# Antibody Fv mutations against an Actinomycetes monooxygenase

The target is a monooxygenase from Actinomycetes: MNAAESVGPVLHATPFARKVIAAIQDENEQVTVQDEGAYIRVLSPRICRLSRVGLEAATGVNVRFPGELEVVMSSFTGAMRLTEDDAIWQLAEDPW

The starting Fv, numbered sequentially along each chain: VH: QITLKESGPTLVKPTQTLTLTCTFSGFSSSSRRIPASWIRQPPGKALEWLASIDREDDKGYNPSLKSRLTVTKDTSKNQVVLTMTNMDPVDTATYYCARKIGSLLDYWGQGTLVTVSS VL: DIQMTQSPSSLSTSVGDRVTITCRASQDLGRRLAWYQQKPGKAPKLLIYDAKTLQSGVASRFSGSGSGTDFTFTISSLQPEDVATYFCQQSYDSPLTFGQGTKLEIK

Predicted structure:
């Protein structure tokens, strides 16, 4: 895995963050999880996807999205887009 | 190709304990901890939620039936099991399992009719 | 417990007609309401979640609207295969609760 080509969130090591990680693993193929103690780095090659519906499918509980994700996410690698229904991290696009 | 299938007895005598098993298939190996709910429907009547179990094995029960219900999960077999004690003829219904998304139910099994009769 | 009141209890109409079914909740659900179709002898099928969002593979003639306590389900042009009972379900909190259903028939 080329680390320069991987993207994804950095999460506080909480019980909810572990549910987020499980949902990301369900929605992405080649996810690497690096436990850094207080923080967990989640990396997916080129794109990392997490949907509210996918998180609720993986957990079985309602989630206030993206708010509950934002509470546990300390940083991220790549460019991030958040909506009420999706979080996407992808390789940064070139500026003009 | 996600499927759920209910299995168990179709005839139960009053006072007996009903045990139903929901078997999941067509999911990836990472989905062994599938959140699920049990729902029943008496003939010609509305749906009634019985129990749910989430990914972390937290359980919820219909308050009117809570003393009679137990839901458990066997992730090694991709199964969710419902136990309902002290069955009565009024419990005659089709019993469904369904995959739980938050508090939503997206994939349902075909259902199994359970008749409670002497 | 959140009570769901659905109306009408039954409806008979013609192919091509617009069908409207309503669902009222005893408390504010935000957008957490789903609509299901149940054909005779079959399990329910999820059509709409979050009040307005069509489930994948569901025909575009089905739609939902509303928020809070008042919700509407619409079939824009009734087809023969739409004969079924339709249920709302609040997806807000436990215990999960359903409307009593609307039996839809074709004249």
């Amino acid at each position: 895995m080329n680390a320069a080509e991987s993207v994804g969130p950095v999460l506080h090591a909480t019980p909810f963050a572990r549910k987020v990680i499980a949902a990301i693993q369900d929605e992405n193929e080649q996810v690497t999880v690096q436990d850094e103690g207080a923080y967990i780095r989640v990396l997916s090659p080129r794109i990392c996807r997490l949907s509210r519906v996918g998180l609720e499918a993986a957990t079985g509980v309602n989630v206030r999205f993206p708010g509950e994700l934002e509470v546990v996410m300390s940083s991220f690698t790549g460019a991030m887009r958040l909506t009420e229904d999706d979080a996407i991290w992808q390789l940064a696009e070139d500026p003009w | 190709q996600i499927t759920l299938k209910e299995s168990g007895p179709t005839l139960v005598k009053p006072t007996q304990t009903l045990t139903l098993t929901c078997t999941f298939s067509g999911f990836s190996s990472s989905s062994r901890r599938i959140p699920a709910s049990w729902i029943r429907q008496p003939p010609g009547k509305a749906l009634e939620w019985l129990a749910s179990i989430d990914r972390e094995d937290d359980k919820g029960y219909n308050p009117s039936l809570k003393s009679r219900l137990t839901v458990t999960k066997d992730t090694s077999k991709n199964q969710v099991v419902l136990t309902m004690t002290n069955m009565d003829p009024v419990d005659t219904a089709t019993y469904y399992c369904a995959r739980k998304i938050g508090s939503l139910l997206d994939y349902w099994g075909q259902g199994t009719l359970v008749t409670v009769s002497s | 417990d959140i009570q769901m009141t659905q109306s009408p209890s039954s409806l008979s109409t013609s192919v091509g007609d617009r069908v409207t079914i309503t669902c009222r909740a005893s408390q504010d659900l935000g957008r957490r309401l789903a609509w299901y179709q149940q054909k005779p002898g079959k399990a329910p099928k999820l059509l709409i979640y979050d009040a307005k969002t069509l489930q994948s593979g569901v025909a575009s003639r089905f739609s939902g609207s509303g928020s809070g306590t008042d919700f509407t389900f619409t079939i824009s042009s009734l087809q023969p295969e739409d004969v079924a009972t339709y249920f709302c379900q609040q997806s807000y909190d436990s215990p999960l609760t359903f409307g009593q259903g609307t039996k839809l028939e074709i004249k």

All structures and outcomes here are computed predictions, and none has been tested by experiment.

## VH S to N at position 103

What is the expected outcome of S to N at position 103 of VH?

Binding is predicted to improve over the starting design. In CDR-H3, serine hydrogen-bonds through its backbone to target N62. Asparagine keeps that bond and also rests against N62. Its larger side chain probably gives a closer fit, outweighing the loss of a hydrogen bond between VH S30 and target D26. This mutant becomes the parent sequence.

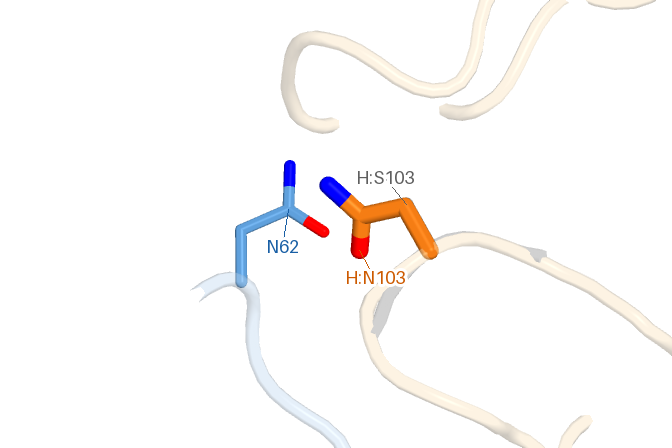
VH S to N at position 103 beside target N62, with the old side chain gray, the new one orange and target residues blue. In every panel, a dashed line is a polar contact in that particular model; some don't hold up in repeat predictions, and the text doesn't count them.

## VH G to P at position 102

So if I introduce G to P at position 102 of VH, does binding go down?

Yes, predicted binding drops sharply from that of the parent sequence. This CDR-H3 glycine shares a backbone-to-backbone hydrogen bond with target E56, whereas the mutant cannot be placed reliably on the target. Glycine's small size and flexibility probably allow the close approach. Proline adds bulk, stiffens the backbone and has no amide hydrogen to donate.

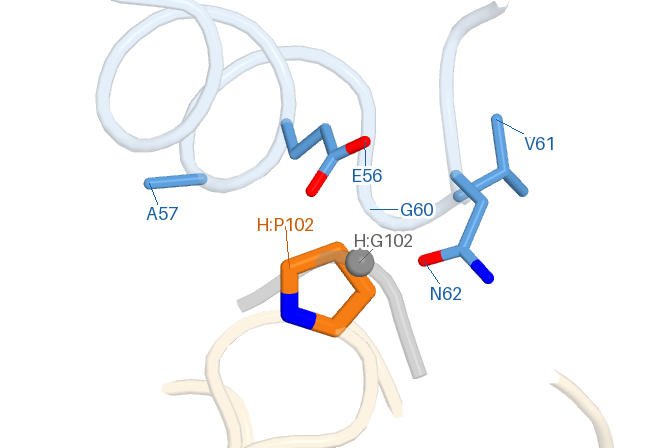
VH G to P at position 102, with target E56, A57, G60, V61 and N62.

## VL D to Y at position 50

Is complex formation favored or disfavored by D to Y at position 50 of VL?

It is strongly disfavored in the prediction. VL D50, in CDR-L2, forms a salt bridge with target R52 despite lying near the like-charged target D85. Tyrosine leaves the binding position uncertain, plausibly because a bulky neutral ring cannot replace a compact carboxylate beside the arginine.

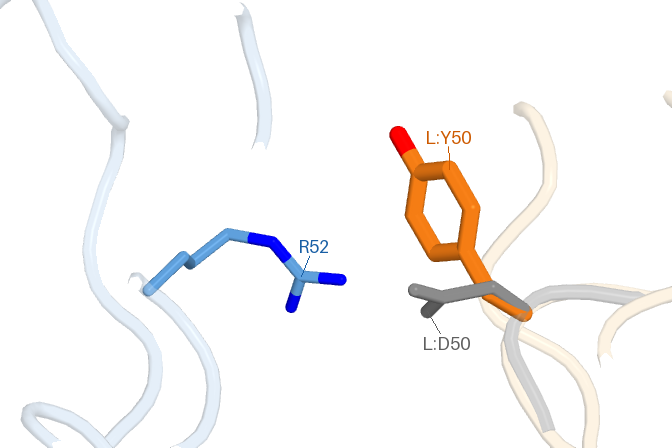
VL D to Y at position 50, overlaid on the parent's pose beside target R52.

## VL D to Q at position 50

True or false: with D to Q at position 50, does VL give weaker binding than in the parent sequence?

True, binding is predicted to be far weaker, and no dependable complex emerges. Glutamine is polar and can form hydrogen bonds, but it is longer than aspartate and cannot make the salt bridge to target R52. Polarity alone appears insufficient.

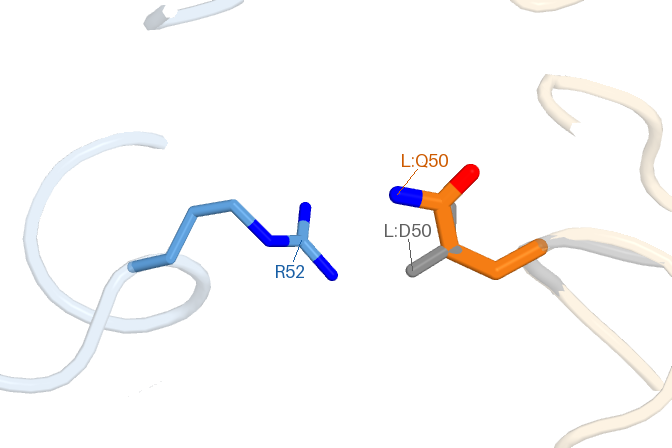
VL D to Q at position 50, overlaid on the parent's pose beside target R52.

## VL D to E at position 50

Could you help me understand how D to E at position 50 of VL affects recognition?

Predicted recognition suffers badly. Glutamate retains the charge that pairs with target R52, yet the mutant has no well-defined placement. Its extra methylene may put the carboxylate out of register with R52 or nearer target D85, suggesting that reach matters even when the charge is preserved.

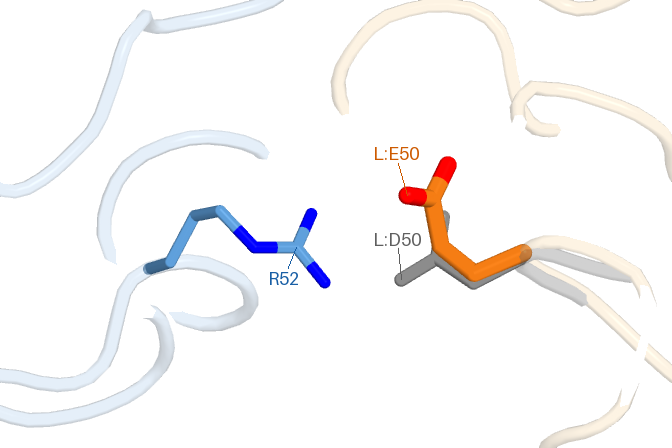
VL D to E at position 50, overlaid on the parent's pose beside target R52.

## VL R to I at position 31

How is R to I at position 31 of VL expected to compare with the parent sequence?

Binding is predicted to be impaired. This CDR-L1 arginine forms a salt bridge with target E84 while sitting near the positive target R52. Isoleucine makes no lasting target contact, so the bridge seems worth more than any relief from repulsion. Arginine stays.

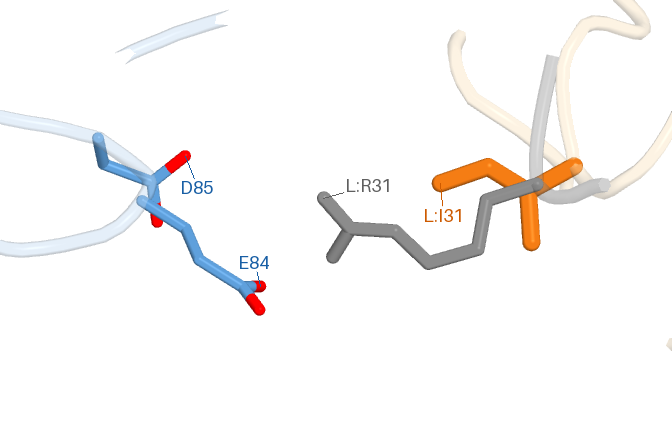
VL R to I at position 31, with target E84 and D85.

## VL D to A at position 50

If I introduce D to A at position 50 of VL, does binding go down?

Yes, it is predicted to fall steeply, with no trustworthy bound arrangement. Alanine removes the group that bridges to target R52 without adding bulk. Crowding is therefore unlikely to be the whole explanation at this position, and a precisely placed carboxylate better accounts for the results.

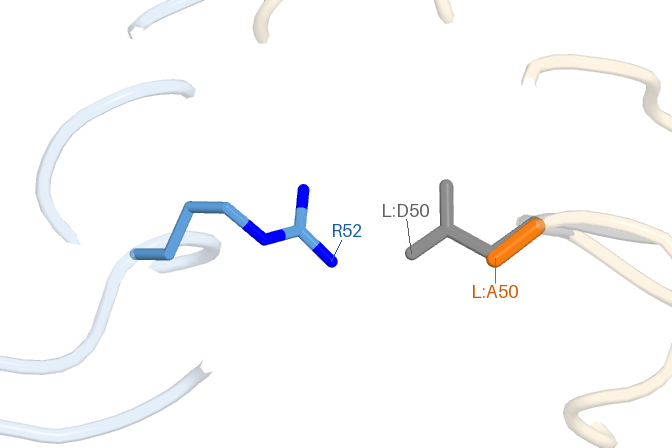
VL D to A at position 50, overlaid on the parent's pose beside target R52.

## VH G to L at position 102

Does G to L at position 102 of VH favor or disfavor complex formation?

It heavily disfavors the modelled complex. Unlike proline, leucine has the backbone groups needed to reproduce glycine's hydrogen bond to target E56, but the mutant still finds no reliable fit. Its branched side chain probably needs room that this site lacks.

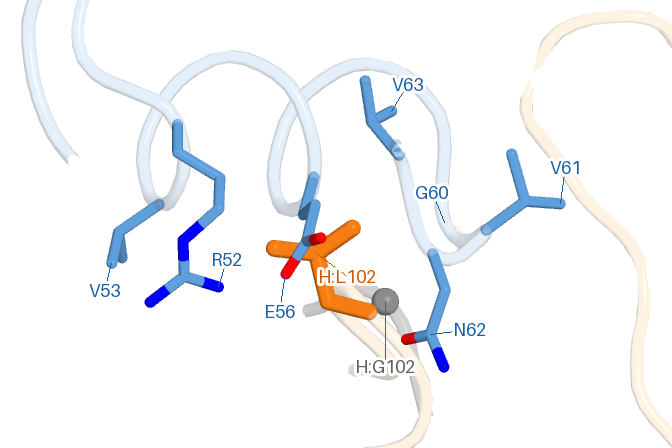
VH G to L at position 102, overlaid on the parent's pose near target R52, V53, E56 and N62.

## VH G to E at position 102

Is it true or false that G to E at position 102 of VH weakens binding?

True, predicted binding is much weaker than for the parent sequence, and the geometry becomes uncertain. Glutamate would bring both bulk and negative charge to the spot where glycine's backbone meets the acidic target E56. Given the leucine result, bulk may be enough to explain the loss.

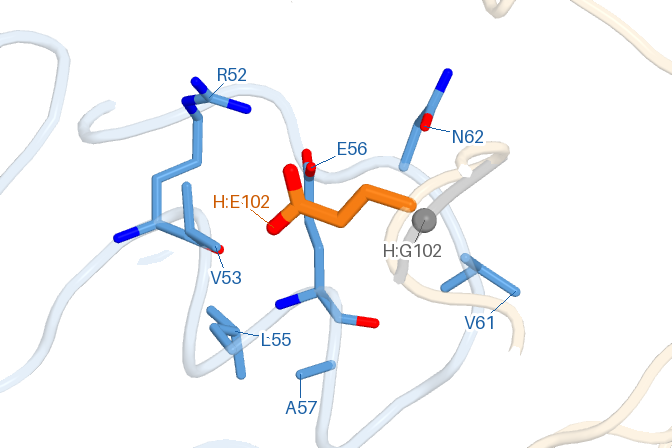
VH G to E at position 102, overlaid on the parent's pose near target R52, V53, E56 and A57.

## VH D to N at position 54

I wonder, what does D to N at position 54 of VH do to recognition?

Recognition is predicted to suffer greatly. This CDR-H2 aspartate only grazes target K19, T59 and V61, yet its similarly sized neutral counterpart yields no convincing complex. Attraction to K19 or support for the loop's shape may be involved, but such light contacts do not explain so large an effect.

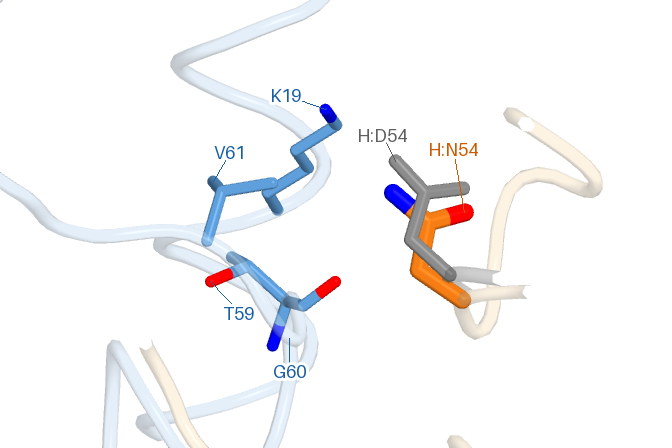
VH D to N at position 54, overlaid on the parent's pose with target K19, T59, G60 and V61.

## VH G to N at position 102

What binding outcome should I expect from G to N at position 102 of VH?

Expect severely impaired binding. Asparagine can often adopt backbone shapes otherwise typical of glycine, but here the close contact with target E56 gives way to an unresolved placement. This again points to a need for minimal size.

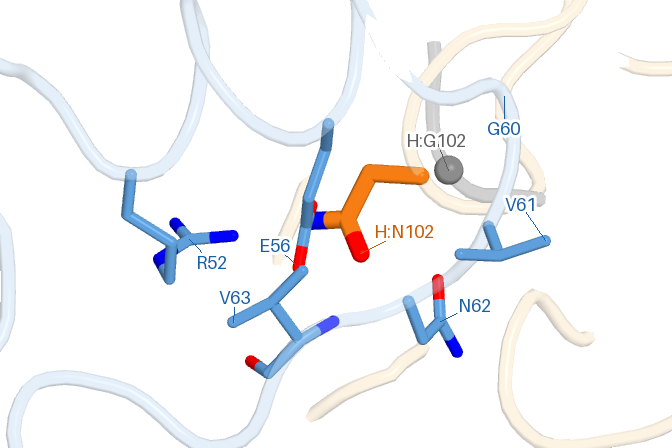
VH G to N at position 102, overlaid on the parent's pose near target R52, E56, G60 and N62.

## VH R to W at position 55

So does binding go down if I introduce R to W at position 55 of VH?

No, predicted binding goes up. In the parent sequence, this CDR-H2 arginine lies against target A58 and no longer has the salt bridge to target D26 seen in the starting design. Tryptophan leans on target K19 instead. Its broad ring probably suits the lysine's hydrocarbon stem, and removing a positive charge near K19 may help too. The mutation joins VH N103 in the parent sequence.

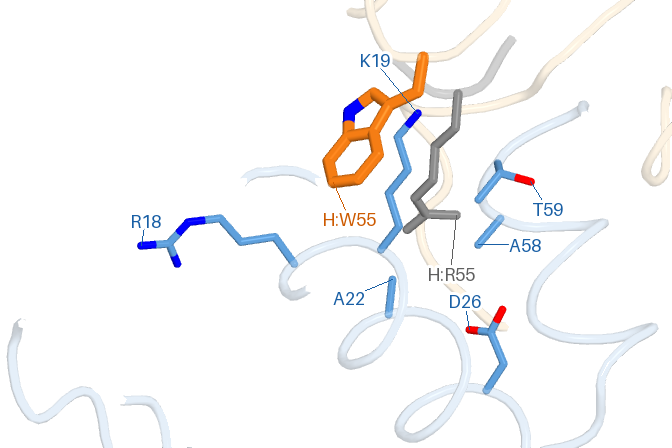
VH R to W at position 55, with target R18, K19, A22, D26, A58 and T59.

## VH S to T at position 30

Is the complex favored or disfavored by S to T at position 30 of VH?

Neither, as predicted binding is about the same. The CDR-H1 serine has no persistent target contact in the parent sequence, and threonine merely brushes target D26. An extra methyl group at this edge apparently adds little, and serine is retained.

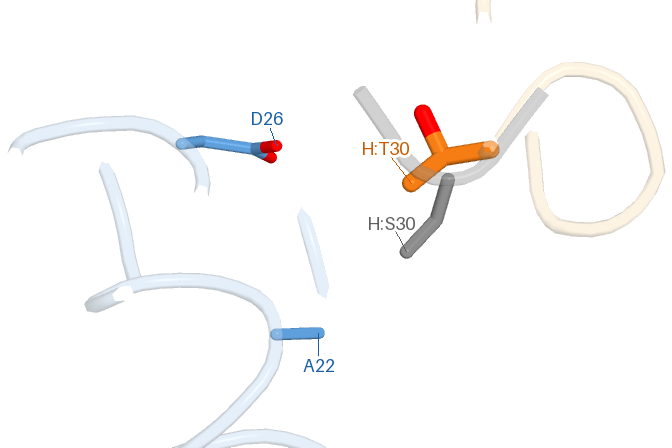
VH S to T at position 30, with target A22 and D26.

## VH G to T at position 102

True or false: the VH mutant with G to T at position 102 binds less tightly than the parent sequence?

True, it is predicted to bind far less tightly, and its position on the target is unreliable. Threonine branches right next to the backbone, which probably obstructs the close approach behind glycine's hydrogen bond to target E56. Even a modest side chain seems too much.

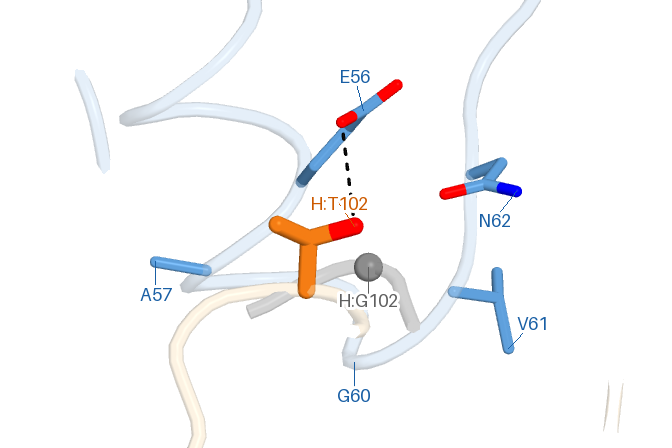
VH G to T at position 102, with target E56, A57, G60, V61 and N62.

## VH G to Y at position 60

Can you explain the effect of G to Y at position 60 of VH on recognition?

Predicted recognition improves. This CDR-H2 glycine makes no consistent target contact, and tyrosine only skims target V61. More changes nearby: VH D54 now nestles against V61, while VH W55 gains contact with target A58 and a backbone-to-backbone hydrogen bond with target T59. Tyrosine may act mainly by steadying the loop so that its neighbors fit better. It is carried into the parent sequence.

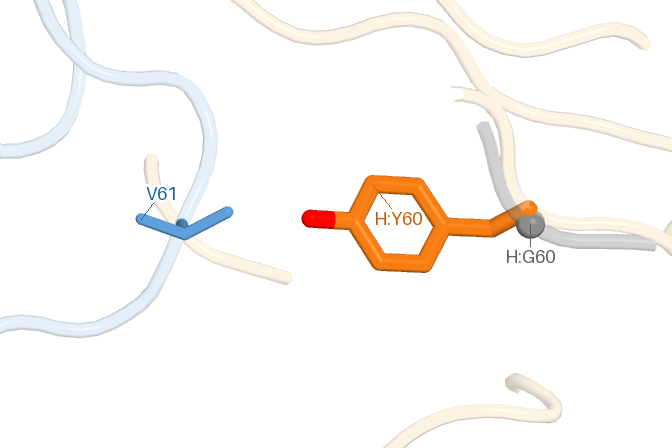
VH G to Y at position 60, with target V61.

## VH N to K at position 103

What is the expected result of N to K at position 103 of VH?

Binding is predicted to be greatly impaired. Asparagine lies against target N62 and hydrogen-bonds to it through the backbone, whereas lysine gives no credible bound structure. Since serine also supports a complex, the site probably prefers a short, neutral polar residue to a long, charged one.

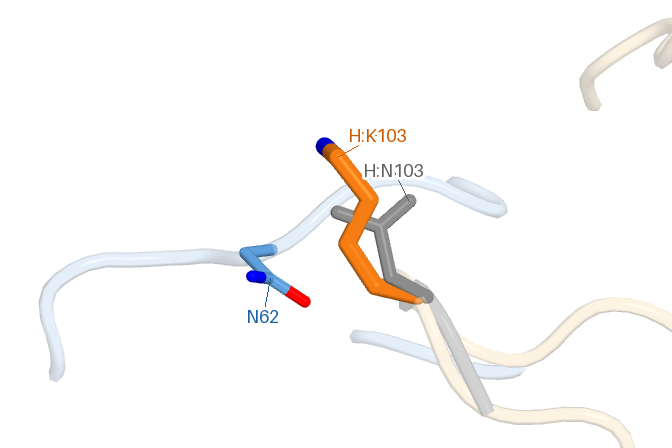
VH N to K at position 103, overlaid on the parent's pose beside target N62.

## VL Y to D at position 92

If I make the mutation Y to D at position 92 of VL, does binding drop?

No, predicted binding holds steady. This CDR-L3 position hydrogen-bonds to target N62 through its backbone, and aspartate does the same, which probably explains why so different a side chain is tolerated. VH W55 loses its contact with target A58 at no evident cost. The parent sequence keeps tyrosine.

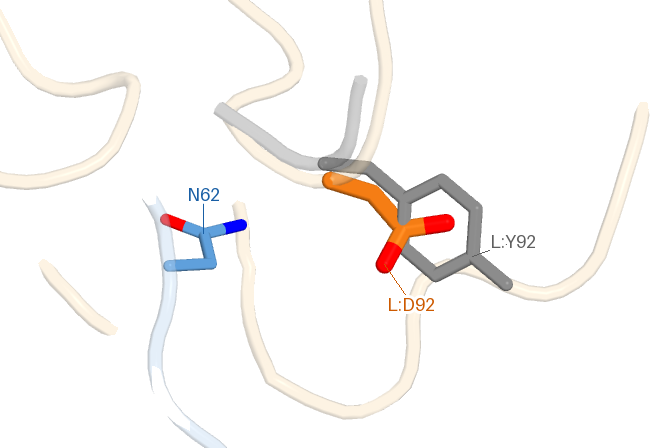
VL Y to D at position 92, with target N62.

## VH S to Y at position 31

Does S to Y at position 31 of VH favor or disfavor the complex?

Neither, since predicted binding is essentially unchanged. The CDR-H1 serine has no stable target contact, while tyrosine lies against target D26 and hydrogen-bonds to it. However, VH W55 loses its contact with target A58, and VH E56 loses its salt bridge to target K19. Gains and losses may cancel, and the mutation is not kept.

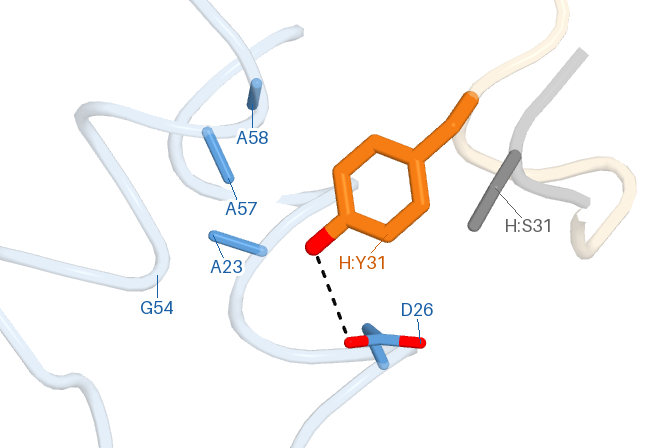
VH S to Y at position 31, with target A23, D26, G54, A57 and A58.

## What does this target want from a binder?

The best design carries three VH mutations: S to N at position 103, R to W at position 55 and G to Y at position 60. It is predicted to bind far better than the starting Fv, with a confidently modelled interface.

Its sequence is: VH: QITLKESGPTLVKPTQTLTLTCTFSGFSSSSRRIPASWIRQPPGKALEWLASIDWEDDKYYNPSLKSRLTVTKDTSKNQVVLTMTNMDPVDTATYYCARKIGNLLDYWGQGTLVTVSS VL: DIQMTQSPSSLSTSVGDRVTITCRASQDLGRRLAWYQQKPGKAPKLLIYDAKTLQSGVASRFSGSGSGTDFTFTISSLQPEDVATYFCQQSYDSPLTFGQGTKLEIK

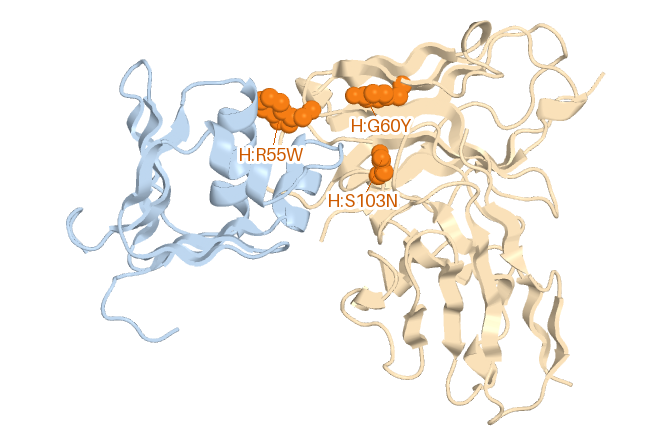
The final complex, with the target pale blue, the binder pale orange and side chains that differ from the start as orange spheres.

The predictions favor a CDR-H3 that fits closely against the target. That means glycine at VH 102 beside target E56, and a compact, neutral asparagine at VH 103 against target N62, which also has hydrogen bonds with VL R32 and the backbones of VL S91 and Y92. VH I101 covers target V53, E56 and A57, and VH K100 bonds to the backbone of target G60, though neither is varied here.

In VL, they favor a short acidic residue at position 50 for target R52, and arginine at position 31 for target E84 and D85. In CDR-H2, they favor aspartate at 54, tryptophan at 55 against target K19, A58 and T59, and tyrosine at 60, probably as loop support.

They argue against adding a side chain at VH 102, placing lysine at VH 103, altering the length or charge of VL D50, or neutralizing VH D54 or VL R31. VH 30, VH 31 and VL 92 tolerate the mutations tried but offer no predicted gain.